# Antibody Recognition of a Grimontia Nickel Uptake Protein: Worked Problems

The target is the nickel uptake substrate-specific transmembrane region from Grimontia, possibly a single domain of it.

Target sequence: MKKTLATALLMLAASPVFAANTDITVVPVPGGAFVTVTQDGQPLEGTEVVTKPEIFGAKVTDDQGRAFFSASPQITQRVEFSVTDTDGHKVSQTRTIERRE

Starting antibody, heavy and light variable domains: VH: EVQLVQSGAEVKKPGESLKISCKGSGYTFTSYYIGWVRQMPGKGLEWMGIINPDSSNTRYSPSFQGQVTISADKSISTAYLQWSSLKASDTAMYYCARAPKRRSGNAFDIWGQGTMVTVSS VL: DIQMTQSPSTLSASVGDRVTITCRASQSIYKFVAWYQQRPGKAPKLLIYKASTLQSGVPSRFSGSGSGTEFTLTISSLQPDDFATYYCQHTVQGSPTLTFGQGTKVEIK

Here is the predicted structure of the unmutated complex.
Amino acid sequence: MKKTLATALLMLAASPVFAANTDITVVPVPGGAFVTVTQDGQPLEGTEVVTKPEIFGAKVTDDQGRAFFSASPQITQRVEFSVTDTDGHKVSQTRTIERRE
Amino acid sequence: EVQLVQSGAEVKKPGESLKISCKGSGYTFTSYYIGWVRQMPGKGLEWMGIINPDSSNTRYSPSFQGQVTISADKSISTAYLQWSSLKASDTAMYYCARAPKRRSGNAFDIWGQGTMVTVSS
Amino acid sequence: DIQMTQSPSTLSASVGDRVTITCRASQSIYKFVAWYQQRPGKAPKLLIYKASTLQSGVPSRFSGSGSGTEFTLTISSLQPDDFATYYCQHTVQGSPTLTFGQGTKVEIK
């Protein structure tokens, strides 16, 4: 009887582990990419999306968690797009970005 | 009332250690980041670093990396800033401030009253 | 690393004046900038976040605008309590630092 009331205490003591799940989606286009960042299924605004190689630069996501890259590279190459949250968790996707003719 | 209350002013000599505190009340402490900001006499605000009190994950400004330690004890809703060996150039006002975590700006919406640290021979 | 540059460093103004302070980011930060007021001997106080959103309890004579790299704080009619130092700060998540501008001191004259 009193042990079933301790179930409510167990729920409090076993605080839900809802680690923020940051996701990045990169859709390549000729010369660039559309990037969307979400956290727990919601747009993640105001986060910096960085690239490697750095020649594609960095951009900050808008109110819809979006950033657009247009670098028009001289060669087709692989580009890593990543975000890092304030906790230091990094999430990335690598895509082939074709040069724009 | 939501507030951050910092430990009292400190007068120290070079080479001494120091740990100052920032206690949060009136809100869920682990729902916000805690940042530390230095203000040298007559100077502007310098961001020192930030901690997630829930995970203890910490990020430092390059200027302060290795110079200070930021920590938190979430069981008592308290964040800390500490030096292992103070220098005269550490003389400054030190503020703690909280910032929202998810889906809101990282603006410091509540600030502690400041802790004056004076380091002199 | 995102640098924030304020101008002017100091300005002199009279009660009732319209005051404008500018902050420039070294790269586009969309609208993720905050503005703080620090009166002499006091802790900083948040005025505006996300470029133009007024913090609760802040008088409506304060406003913010801008996007991308250039942002302004405007005080429409300066009051005696507004003689203070003002700071901008970028609030971009994941940035290595949350850098402040160097400050703008608003003085009576």
């Amino acid at each position: 009887m009193k042990k079933t009331l301790a179930t409510a205490l167990l729920m409090l003591a076993a605080s839900p582990v809802f680690a923020a799940n940051t996701d990045i989606t990169v859709v390549p286009v000729p010369g660039g990419a559309f990037v969307t960042v979400t956290q727990d299924g919601q747009p993640l605004e105001g986060t910096e999306v960085v690239t490697k190689p750095e020649i594609f630069g960095a951009k900050v996501t808008d109110d819809q968690g979006r950033a657009f890259f247009s670098a028009s590279p001289q060669i087709t190459q692989r580009v890593e797009f990543s975000v890092t949250d304030t906790d230091g968790h990094k999430v990335s996707q690598t895509r082939t970005i074709e040069r724009r003719e | 009332e939501v507030q951050l209350v910092q430990s009292g002013a400190e007068v120290k000599k070079p080479g001494e250690s120091l740990k100052i505190s920032c206690k949060g009340s009136g809100y869920t402490f682990t729902s916000y980041y805690i940042g530390w900001v230095r203000q040298m006499p007559g100077k502007g605000l310098e961001w020192m670093g930030i901690i997630n009190p829930d995970s203890s994950n910490t990020r430092y400004s390059p200027s302060f990396q290795g110079q200070v330690t930021i920590s938190a004890d979430k069981s008592i809703s308290t964040a800390y800033l500490q030096w292992s060996s103070l220098k005269a150039s550490d003389t400054a006002m030190y503020y703690c401030a909280r910032a929202p975590k998810r889906r809101s700006g990282n603006a410091f919406d509540i600030w502690g009253q400041g802790t004056m640290v004076t380091v002199s021979s | 690393d995102i640098q924030m540059t304020q101008s002017p460093s100091t300005l002199s103004a009279s009660v009732g004046d319209r005051v404008t302070i500018t902050c420039r980011a070294s790269q586009s930060i969309y609208k993720f900038v905050a503005w703080y007021q620090q009166r002499p001997g006091k802790a900083p106080k948040l005025l505006i976040y996300k470029a133009s959103t007024l913090q609760s309890g802040v008088p409506s004579r304060f406003s913010g605008s801008g996007s991308g790299t250039e942002f302004t704080l405007t005080i429409s009619s300066l009051q005696p309590d507004d003689f203070a130092t003002y700071y901008c700060q970028h609030t971009v998540q994941g940035s290595p630092t949350l850098t402040f501008g160097q400050g703008t001191k608003v003085e009576i004259k």

Residues are numbered sequentially along each chain. Every structure here, and every gain, loss or tie, is a computed estimate rather than a measurement.

## CDR-L1, with CDR-H2, CDR-H3 and CDR-L3

Problem: The template is the starting antibody. A mutant carries heavy-chain N57D in CDR-H2 with light-chain S28Q and Y30N in CDR-L1. Does it improve on the template?

Solution: No, this mutant is expected to reduce affinity, so the template stays. In the template, heavy-chain N57 hydrogen-bonds to the backbone of target D87, light-chain Y30 contacts D62 and D63, and light-chain S28 only grazes V60. The mutant's modelled pose is too uncertain to read new contacts from. One plausible factor is charge, since N57D sets an acid near the acidic D87, but the three mutations are not separated.

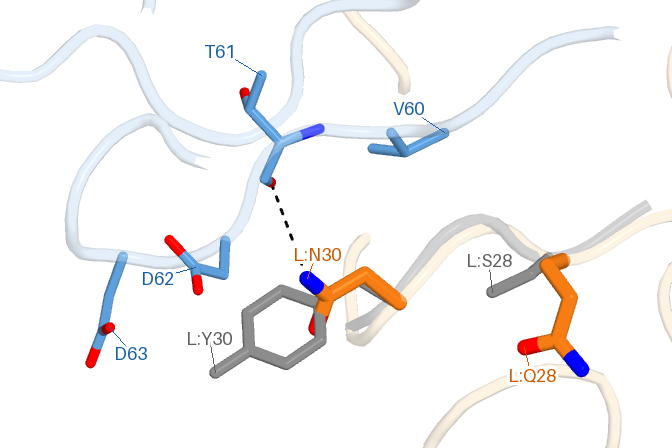
Close-up of light-chain Y30N and S28Q, with old side chains gray, new ones orange and target residues V60, T61, D62 and D63 blue. Dashes in these pictures mark polar contacts in a single prediction; some don't hold up in repeat predictions, and the text doesn't count them.

Problem: Next come heavy-chain R102L in CDR-H3 and light-chain G94H in CDR-L3. What happens to predicted binding?

Solution: It is far less likely to bind, by the model, and neither mutation is kept. Heavy-chain R102 forms a salt bridge with target D40 in the template, while light-chain G94 lies only at the fringe of T84, D85 and T86. Leucine cannot form that salt bridge, which may contribute to the loss. The mutant's own pose is unreliable, so the share owed to G94H stays unknown.

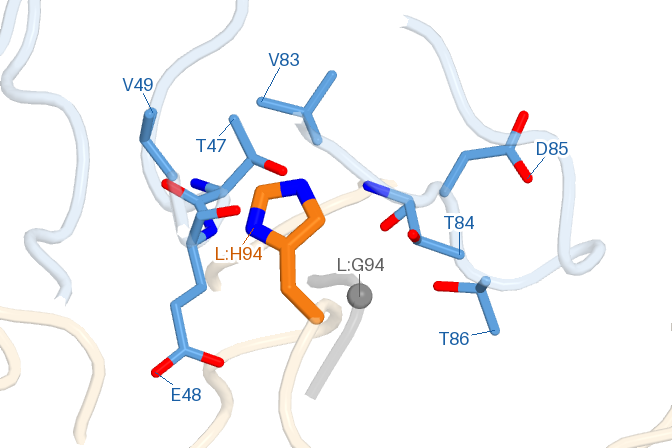
Close-up of light-chain G94H, laid onto the earlier design's pose, with target residues T47, E48, V49, V83, T84, D85 and T86.

Problem: Heavy-chain G105P in CDR-H3 is paired with light-chain F32Y in CDR-L1. Better or worse than the template?

Solution: The pair is superior by the score, and both mutations enter the template. Light-chain F32 already sits against target E45, G46 and V60. Y32 keeps all of that and adds a hydrogen bond to E45, a likely benefit of placing a hydroxyl on the ring. Heavy-chain P105 makes only slight contact with E45, where G105 had none. Elsewhere, heavy-chain R102 gains a hydrogen bond to Q39, heavy-chain N106 gains one to T86, and the backbone of light-chain G94 pairs with that of T84. The credit belongs to the pair.

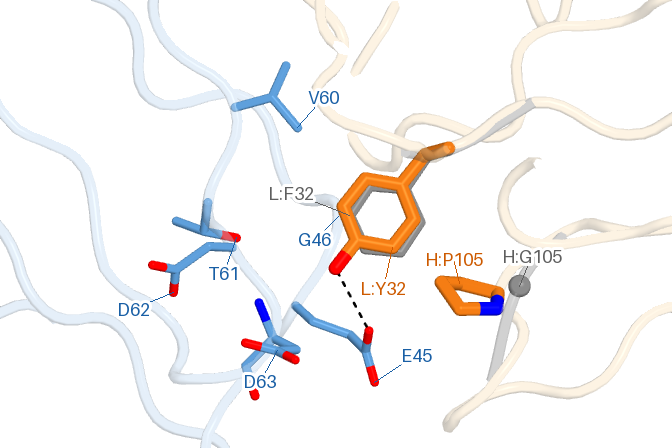
Close-up of light-chain F32Y and heavy-chain G105P, with target residues E45, G46, V60, T61, D62 and D63.

Problem: Light-chain Y30L, in CDR-L1, is made alone. Does losing the aromatic ring hurt?

Solution: It does not: Y30L is expected to enhance affinity, and L30 joins the template. Y30 rests on target D62, whereas L30 touches both D62 and V60. A greasy side chain meeting a valine is a reasonable explanation. The gain comes despite losses elsewhere, namely heavy-chain Y33's contact with D87, heavy-chain R59's with T86, and the backbone bond between light-chain G94 and T84.

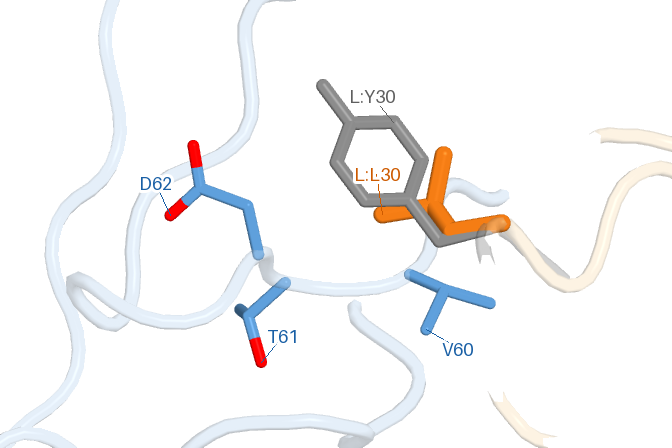
Close-up of light-chain Y30L, with target residues V60, T61 and D62.

Problem: Two CDR-L1 mutations follow, light-chain L30I and Y32F. How does the double mutant compare?

Solution: It is inferior by the score, and the template keeps L30 and Y32. I30 touches the same target residues as L30, V60 and D62. F32 still lies against E45, G46 and V60 but no longer hydrogen-bonds to E45. That missing bond is the visible difference and may explain the drop, although L30I cannot be cleared of blame.

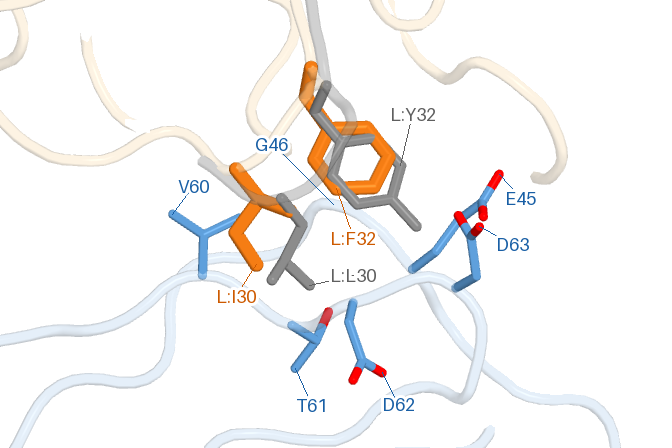
Close-up of light-chain Y32F and L30I, with target residues E45, G46, V60, T61, D62 and D63.

## CDR-H2, with CDR-L1, CDR-L2 and CDR-H3

Problem: Heavy-chain R59Y replaces a charged CDR-H2 side chain with an aromatic one. Is that a good trade?

Solution: The model says not; the mutant is less likely to bind, and R59 remains. In this template R59 makes only marginal contact with target D85 and T86, and Y59 reaches just T86. The loss of a positive charge beside D85 may matter, but contacts this thin explain little.

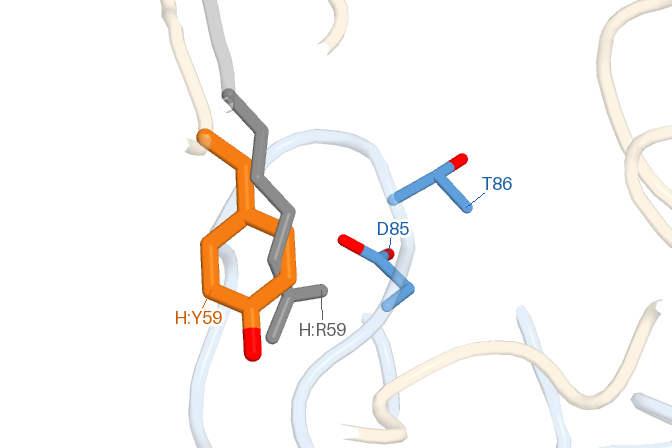
Close-up of heavy-chain R59Y, with target residues D85 and T86.

Problem: Heavy-chain I50T in CDR-H2 is combined with light-chain Y32R in CDR-L1. Can an arginine do the work of Y32?

Solution: Not in this pairing, which is expected to reduce affinity; the template is unchanged. Heavy-chain I50 rests on target T86, and T50 loses that contact. Light-chain R32 forms a salt bridge with E45 but gives up the contact with V60. Meanwhile light-chain K31 loses its salt bridge with D63 and K50 loses its own with E45. New heavy-chain contacts from Y33 to D87, S104 to the backbone of E45, and P105 to T86 do not make up for this. Perhaps the added positive charge disturbs the lysines nearby, but I50T may share the blame.

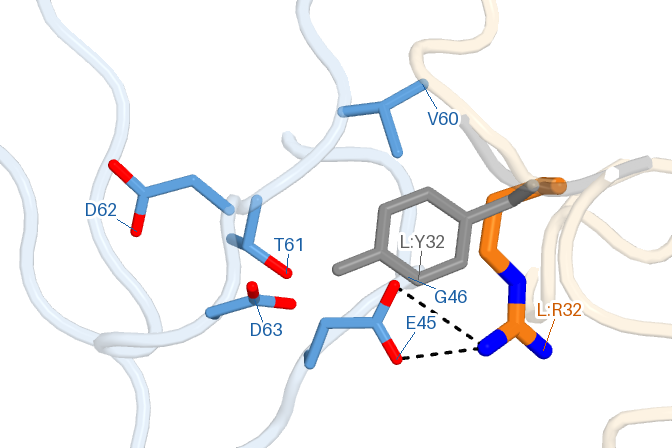
Close-up of light-chain Y32R, with target residues E45, G46, V60, T61, D62 and D63.

Problem: Two arginines are introduced, heavy-chain P105R in CDR-H3 and light-chain K50R in CDR-L2. Do they help near an acidic target residue?

Solution: They do not; the mutant is inferior by the score and is set aside. Light-chain R50 preserves the salt bridge that K50 makes with target E45. Heavy-chain R105 touches E45 as lightly as P105 does and just reaches L44. These contacts do not explain the decline, and the two mutations remain unseparated.

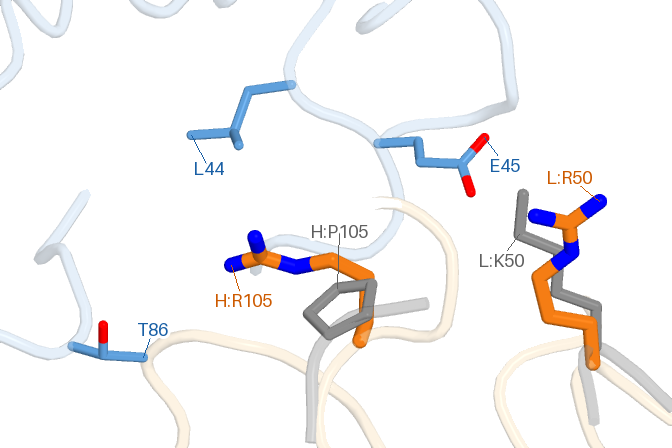
Close-up of light-chain K50R and heavy-chain P105R, with target residues L44, E45 and T86.

Problem: Heavy-chain N52D and D54L both fall in CDR-H2. What does moving the acid along the loop do?

Solution: The double mutant is less likely to bind, by the model, so N52 and D54 stay. N52 hydrogen-bonds to target D87 and lies against it. D52 remains close to D87, but now as one negative charge beside another, and repulsion is a likely reason for the loss. Residue 54 has no lasting contact with the target as aspartate or as leucine, so its part is unclear.

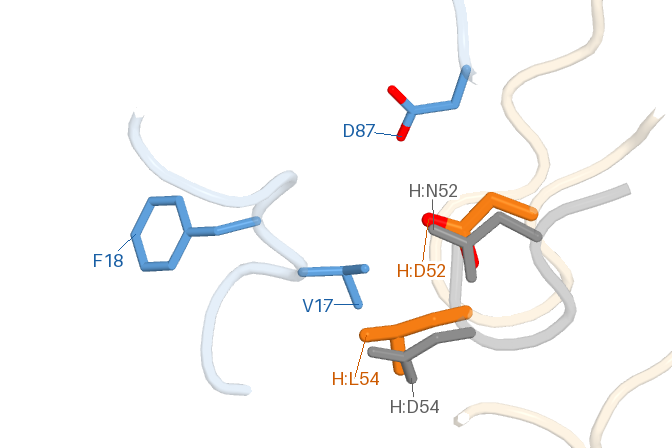
Close-up of heavy-chain N52D and D54L, with target residues V17, F18 and D87.

## CDR-L1, CDR-L3 and CDR-H3

Problem: Light-chain Y32V is tested alone in CDR-L1. Can a small greasy side chain stand in for tyrosine?

Solution: This is expected to reduce affinity by a large margin, and Y32 is retained. In the template, Y32 hydrogen-bonds to target E45 and covers E45, G46 and V60. Valine has neither the ring nor the hydroxyl, which probably accounts for much of the loss. The mutant's pose is too doubtful to show what V32 touches.

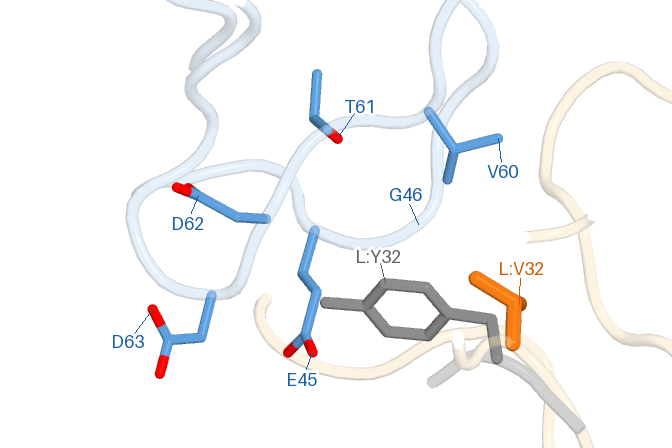
Close-up of light-chain Y32V, with target residues E45, G46, V60, T61, D62 and D63.

Problem: Heavy-chain P100L in CDR-H3 joins light-chain P96Y and T97P in CDR-L3. Can they matter if they lie away from the target?

Solution: Apparently so, since the triple mutant is more likely to bind, by the model, and all three mutations enter the template. None of these positions has a lasting target contact before or after. The changes appear next door: light-chain Q93 gains hydrogen bonds to the backbone of target T84 and D85, and light-chain S95 gains one to E48. Heavy-chain N57 loses its bond to the backbone of D87. An indirect effect on CDR-L3 is possible, but no single mutation can claim it.

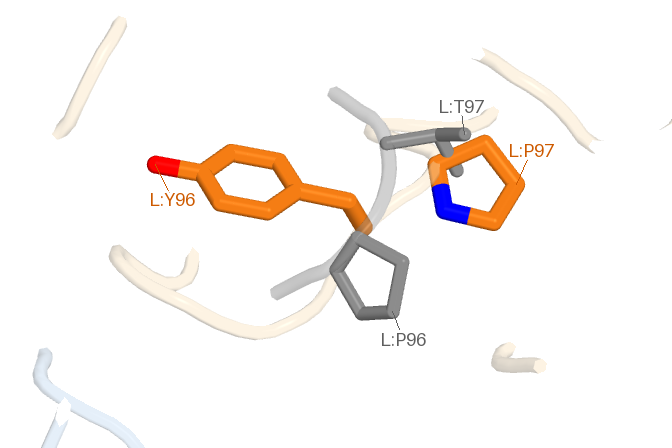
Close-up of light-chain P96Y and T97P, with no target residue close enough to be drawn.

Problem: Heavy-chain K101I in CDR-H3 comes with light-chain G94F in CDR-L3. What does the pair do?

Solution: The pair is superior by the score and becomes part of the template. Light-chain G94 scarcely meets target E48, whereas F94 covers T47, V83, T84 and D85. That broad new contact is the likeliest source of the gain. Heavy-chain K101 gives up a faint contact with T86. Around them, heavy-chain S55 gains a hydrogen bond to D87 and R59 one to the backbone of D85, while Y33 now bonds to T86 itself instead of its backbone. Heavy-chain R102 loses its contact with Q39, and light-chain Q93 its bond to the backbone of T84.

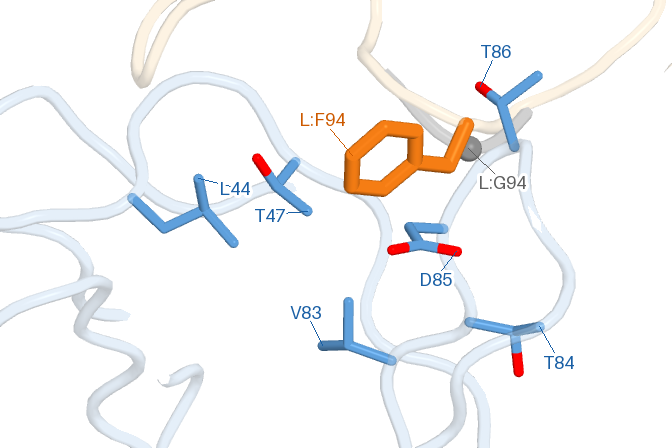
Close-up of light-chain G94F, with target residues L44, T47, V83, T84, D85 and T86.

Problem: Light-chain F94N now puts a small polar side chain at the same CDR-L3 position. Does hydrogen bonding make up for lost bulk?

Solution: It seems not to, as the mutant is expected to reduce affinity; F94 is kept. N94 hydrogen-bonds to target T47 and to the backbone of T84, but contact with V83 and D85 disappears. Heavy-chain Y33 and N52 both shift their hydrogen bonds to the backbone of T86, N52 giving up D87, and heavy-chain I101 gains contact with T86. The smaller covered surface is a sensible reason for the loss.

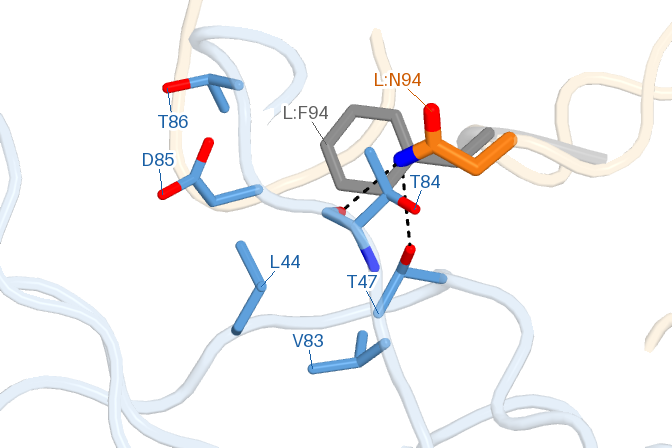
Close-up of light-chain F94N, with target residues L44, T47, V83, T84, D85 and T86.

Problem: Heavy-chain I101K restores the earlier lysine in CDR-H3 while light-chain F94 stays. Is anything lost?

Solution: Essentially nothing; the two are predicted to be on a par, and the template keeps I101. Neither side chain has a lasting contact with the target, which fits the neutral result. It also clarifies the previous pairing: with K101 back, the benefit persists, so the model assigns that gain mainly to G94F.

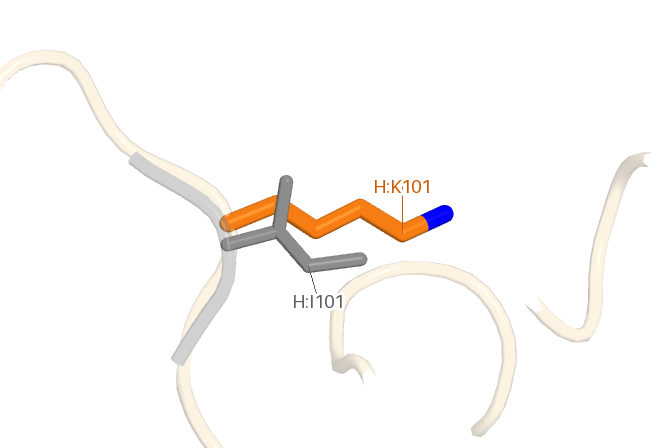
Close-up of heavy-chain I101K, with no target residue close enough to be drawn.

## CDR-H1, CDR-H2 and CDR-H3, with CDR-L1 and CDR-L3

Problem: Heavy-chain Y33L in CDR-H1 is combined with I101K in CDR-H3. Which way does the score move?

Solution: Downward: the mutant is less likely to bind, by the model, and Y33 stays. Because I101K alone is neutral, suspicion falls on Y33L. Y33 hydrogen-bonds to target T86 and rests on it, while L33 makes only passing contact and cannot form that bond with its side chain. Heavy-chain R103 also loses contacts with Q39 and L44 and a backbone bond with E45. Heavy-chain R102 gains contact with Q39 and a salt bridge with D40, and light-chain Y32 gains a bond to D63, without rescuing the result.

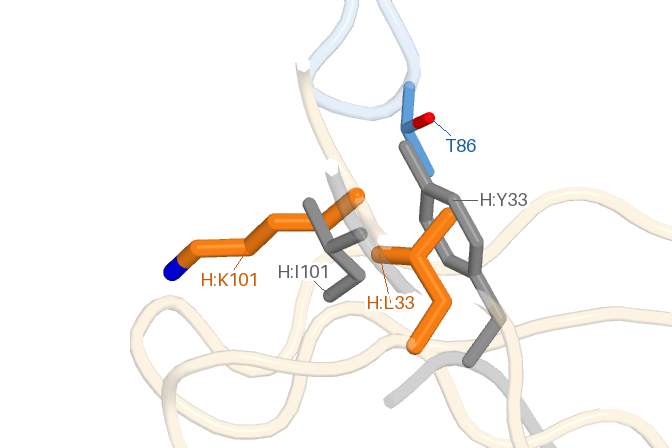
Close-up of heavy-chain Y33L and I101K, with target residue T86.

Problem: Three mutations arrive together, heavy-chain R59L in CDR-H2, light-chain Y32A in CDR-L1 and light-chain S95Y in CDR-L3. What is the combined effect?

Solution: The mutant is far inferior by the score, and none of the three is adopted. In the current template, R59 hydrogen-bonds to the backbone of target D85 and T86, Y32 holds E45, G46 and V60, and S95 hydrogen-bonds to E48. Leucine and alanine lack the polar groups they replace, a probable part of the damage. With no dependable pose, the loss cannot be divided among them.

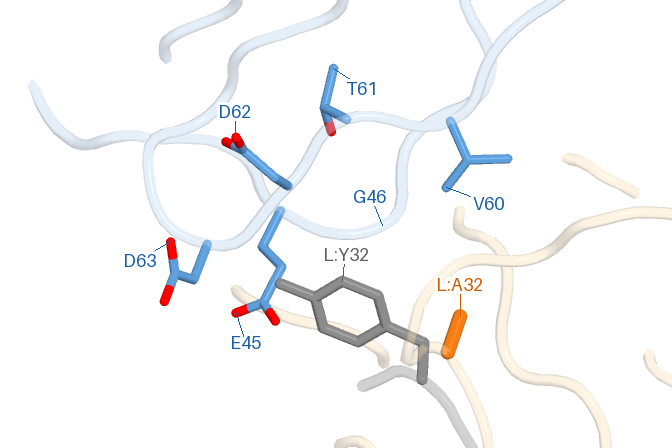
Close-up of light-chain Y32A, with target residues E45, G46, V60, T61, D62 and D63.

Problem: Heavy-chain N57Y enlarges a CDR-H2 side chain. Does more contact mean tighter predicted binding?

Solution: Not here: the mutant is expected to reduce affinity, and N57 remains. Y57 keeps the contact with target D87 and adds G88. However, heavy-chain Y33 no longer touches the side chain of T86, bonding to its backbone instead, and heavy-chain S55 loses its hydrogen bond to D87. Heavy-chain N52 and I101 pick up contacts with T86. The larger side chain may disturb its neighbours at a cost greater than its own gain.

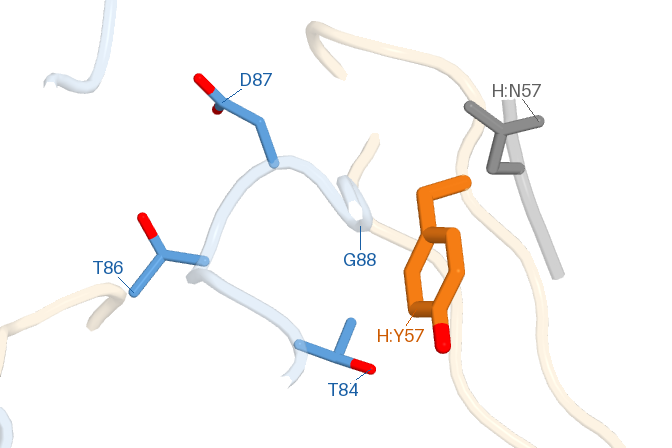
Close-up of heavy-chain N57Y, with target residues T84, T86, D87 and G88.

Problem: Heavy-chain P105H in CDR-H3 is paired with light-chain F94Q in CDR-L3. Do these polar replacements serve?

Solution: They do not; the pair is inferior by the score, and the template stands. Heavy-chain P105 now lies against target E45 and G46, and H105 loses both. Light-chain Q94 keeps only T84 of the surface F94 covers. Heavy-chain Y33 and S55 also lose bonds to T86 and D87, while new bonds from heavy-chain N52 to the backbone of T86 and from the backbone of light-chain Q93 to T47 fall short. Reduced contact at both sites is a plausible cause, with the shares unknown.

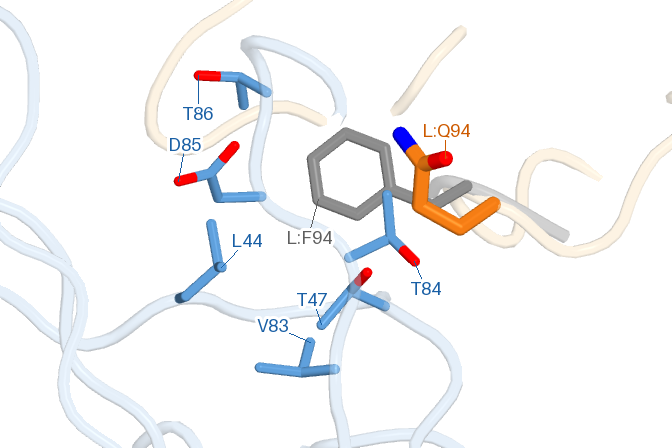
Close-up of light-chain F94Q, with target residues L44, T47, V83, T84, D85 and T86.

## The Final Complex

The best design is the template carrying heavy-chain P100L, K101I and G105P, and light-chain Y30L, F32Y, G94F, P96Y and T97P. It is predicted to be far superior to the starting antibody.

Final antibody, heavy and light variable domains: VH: EVQLVQSGAEVKKPGESLKISCKGSGYTFTSYYIGWVRQMPGKGLEWMGIINPDSSNTRYSPSFQGQVTISADKSISTAYLQWSSLKASDTAMYYCARALIRRSPNAFDIWGQGTMVTVSS VL: DIQMTQSPSTLSASVGDRVTITCRASQSILKYVAWYQQRPGKAPKLLIYKASTLQSGVPSRFSGSGSGTEFTLTISSLQPDDFATYYCQHTVQFSYPLTFGQGTKVEIK

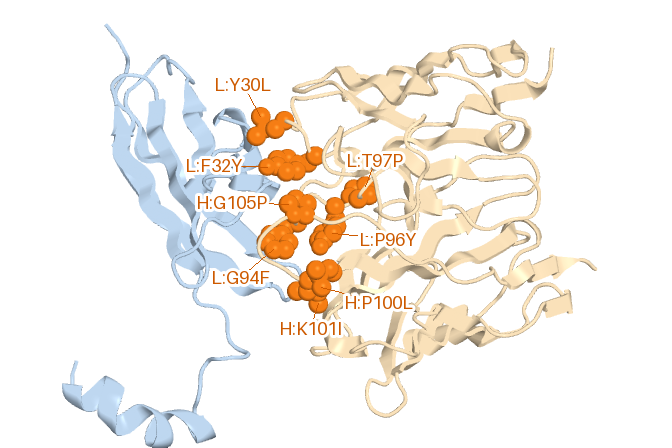
The whole final complex, with the target pale blue, the binder pale orange and the side chains that differ from the start shown as orange spheres.

## What This Target Wants from a Binder

The predictions favor a light chain that combines greasy or aromatic surface with well-placed polar groups. At light-chain 32, tyrosine suits E45, G46 and V60; valine alone is far worse, and phenylalanine, arginine and alanine appear only in losing groups once tyrosine is in place. At 30, leucine beats tyrosine on its own, meeting V60 and D62. At 94, phenylalanine is favored for its cover over T47, V83, T84 and D85. Asparagine alone is worse there, and histidine and glutamine fare badly in pairs.

Light-chain K31 and K50 both form salt bridges with E45 in the final model. K50R keeps its bridge yet belongs to a losing pair, so lysine is the safer choice. Light-chain Q93 and S95 supply hydrogen bonds along G46 to E48, and Y96 reaches T86.

On the heavy chain, position 33 favors tyrosine, which can both cover T86 and bond to it. Position 59 favors arginine over tyrosine, and position 57 favors asparagine over tyrosine. Near D87, small neutral polar residues such as N52, S55 and N57 look suitable. Aspartate at 52 or 57 is best avoided, though each was tried only alongside other mutations. Proline at 105 is favored with similar caution, while position 101 tolerates lysine or isoleucine.

The broader lesson is to judge a mutation by what its neighbours keep as well as by what it touches: N57Y adds a contact and is still predicted to lose.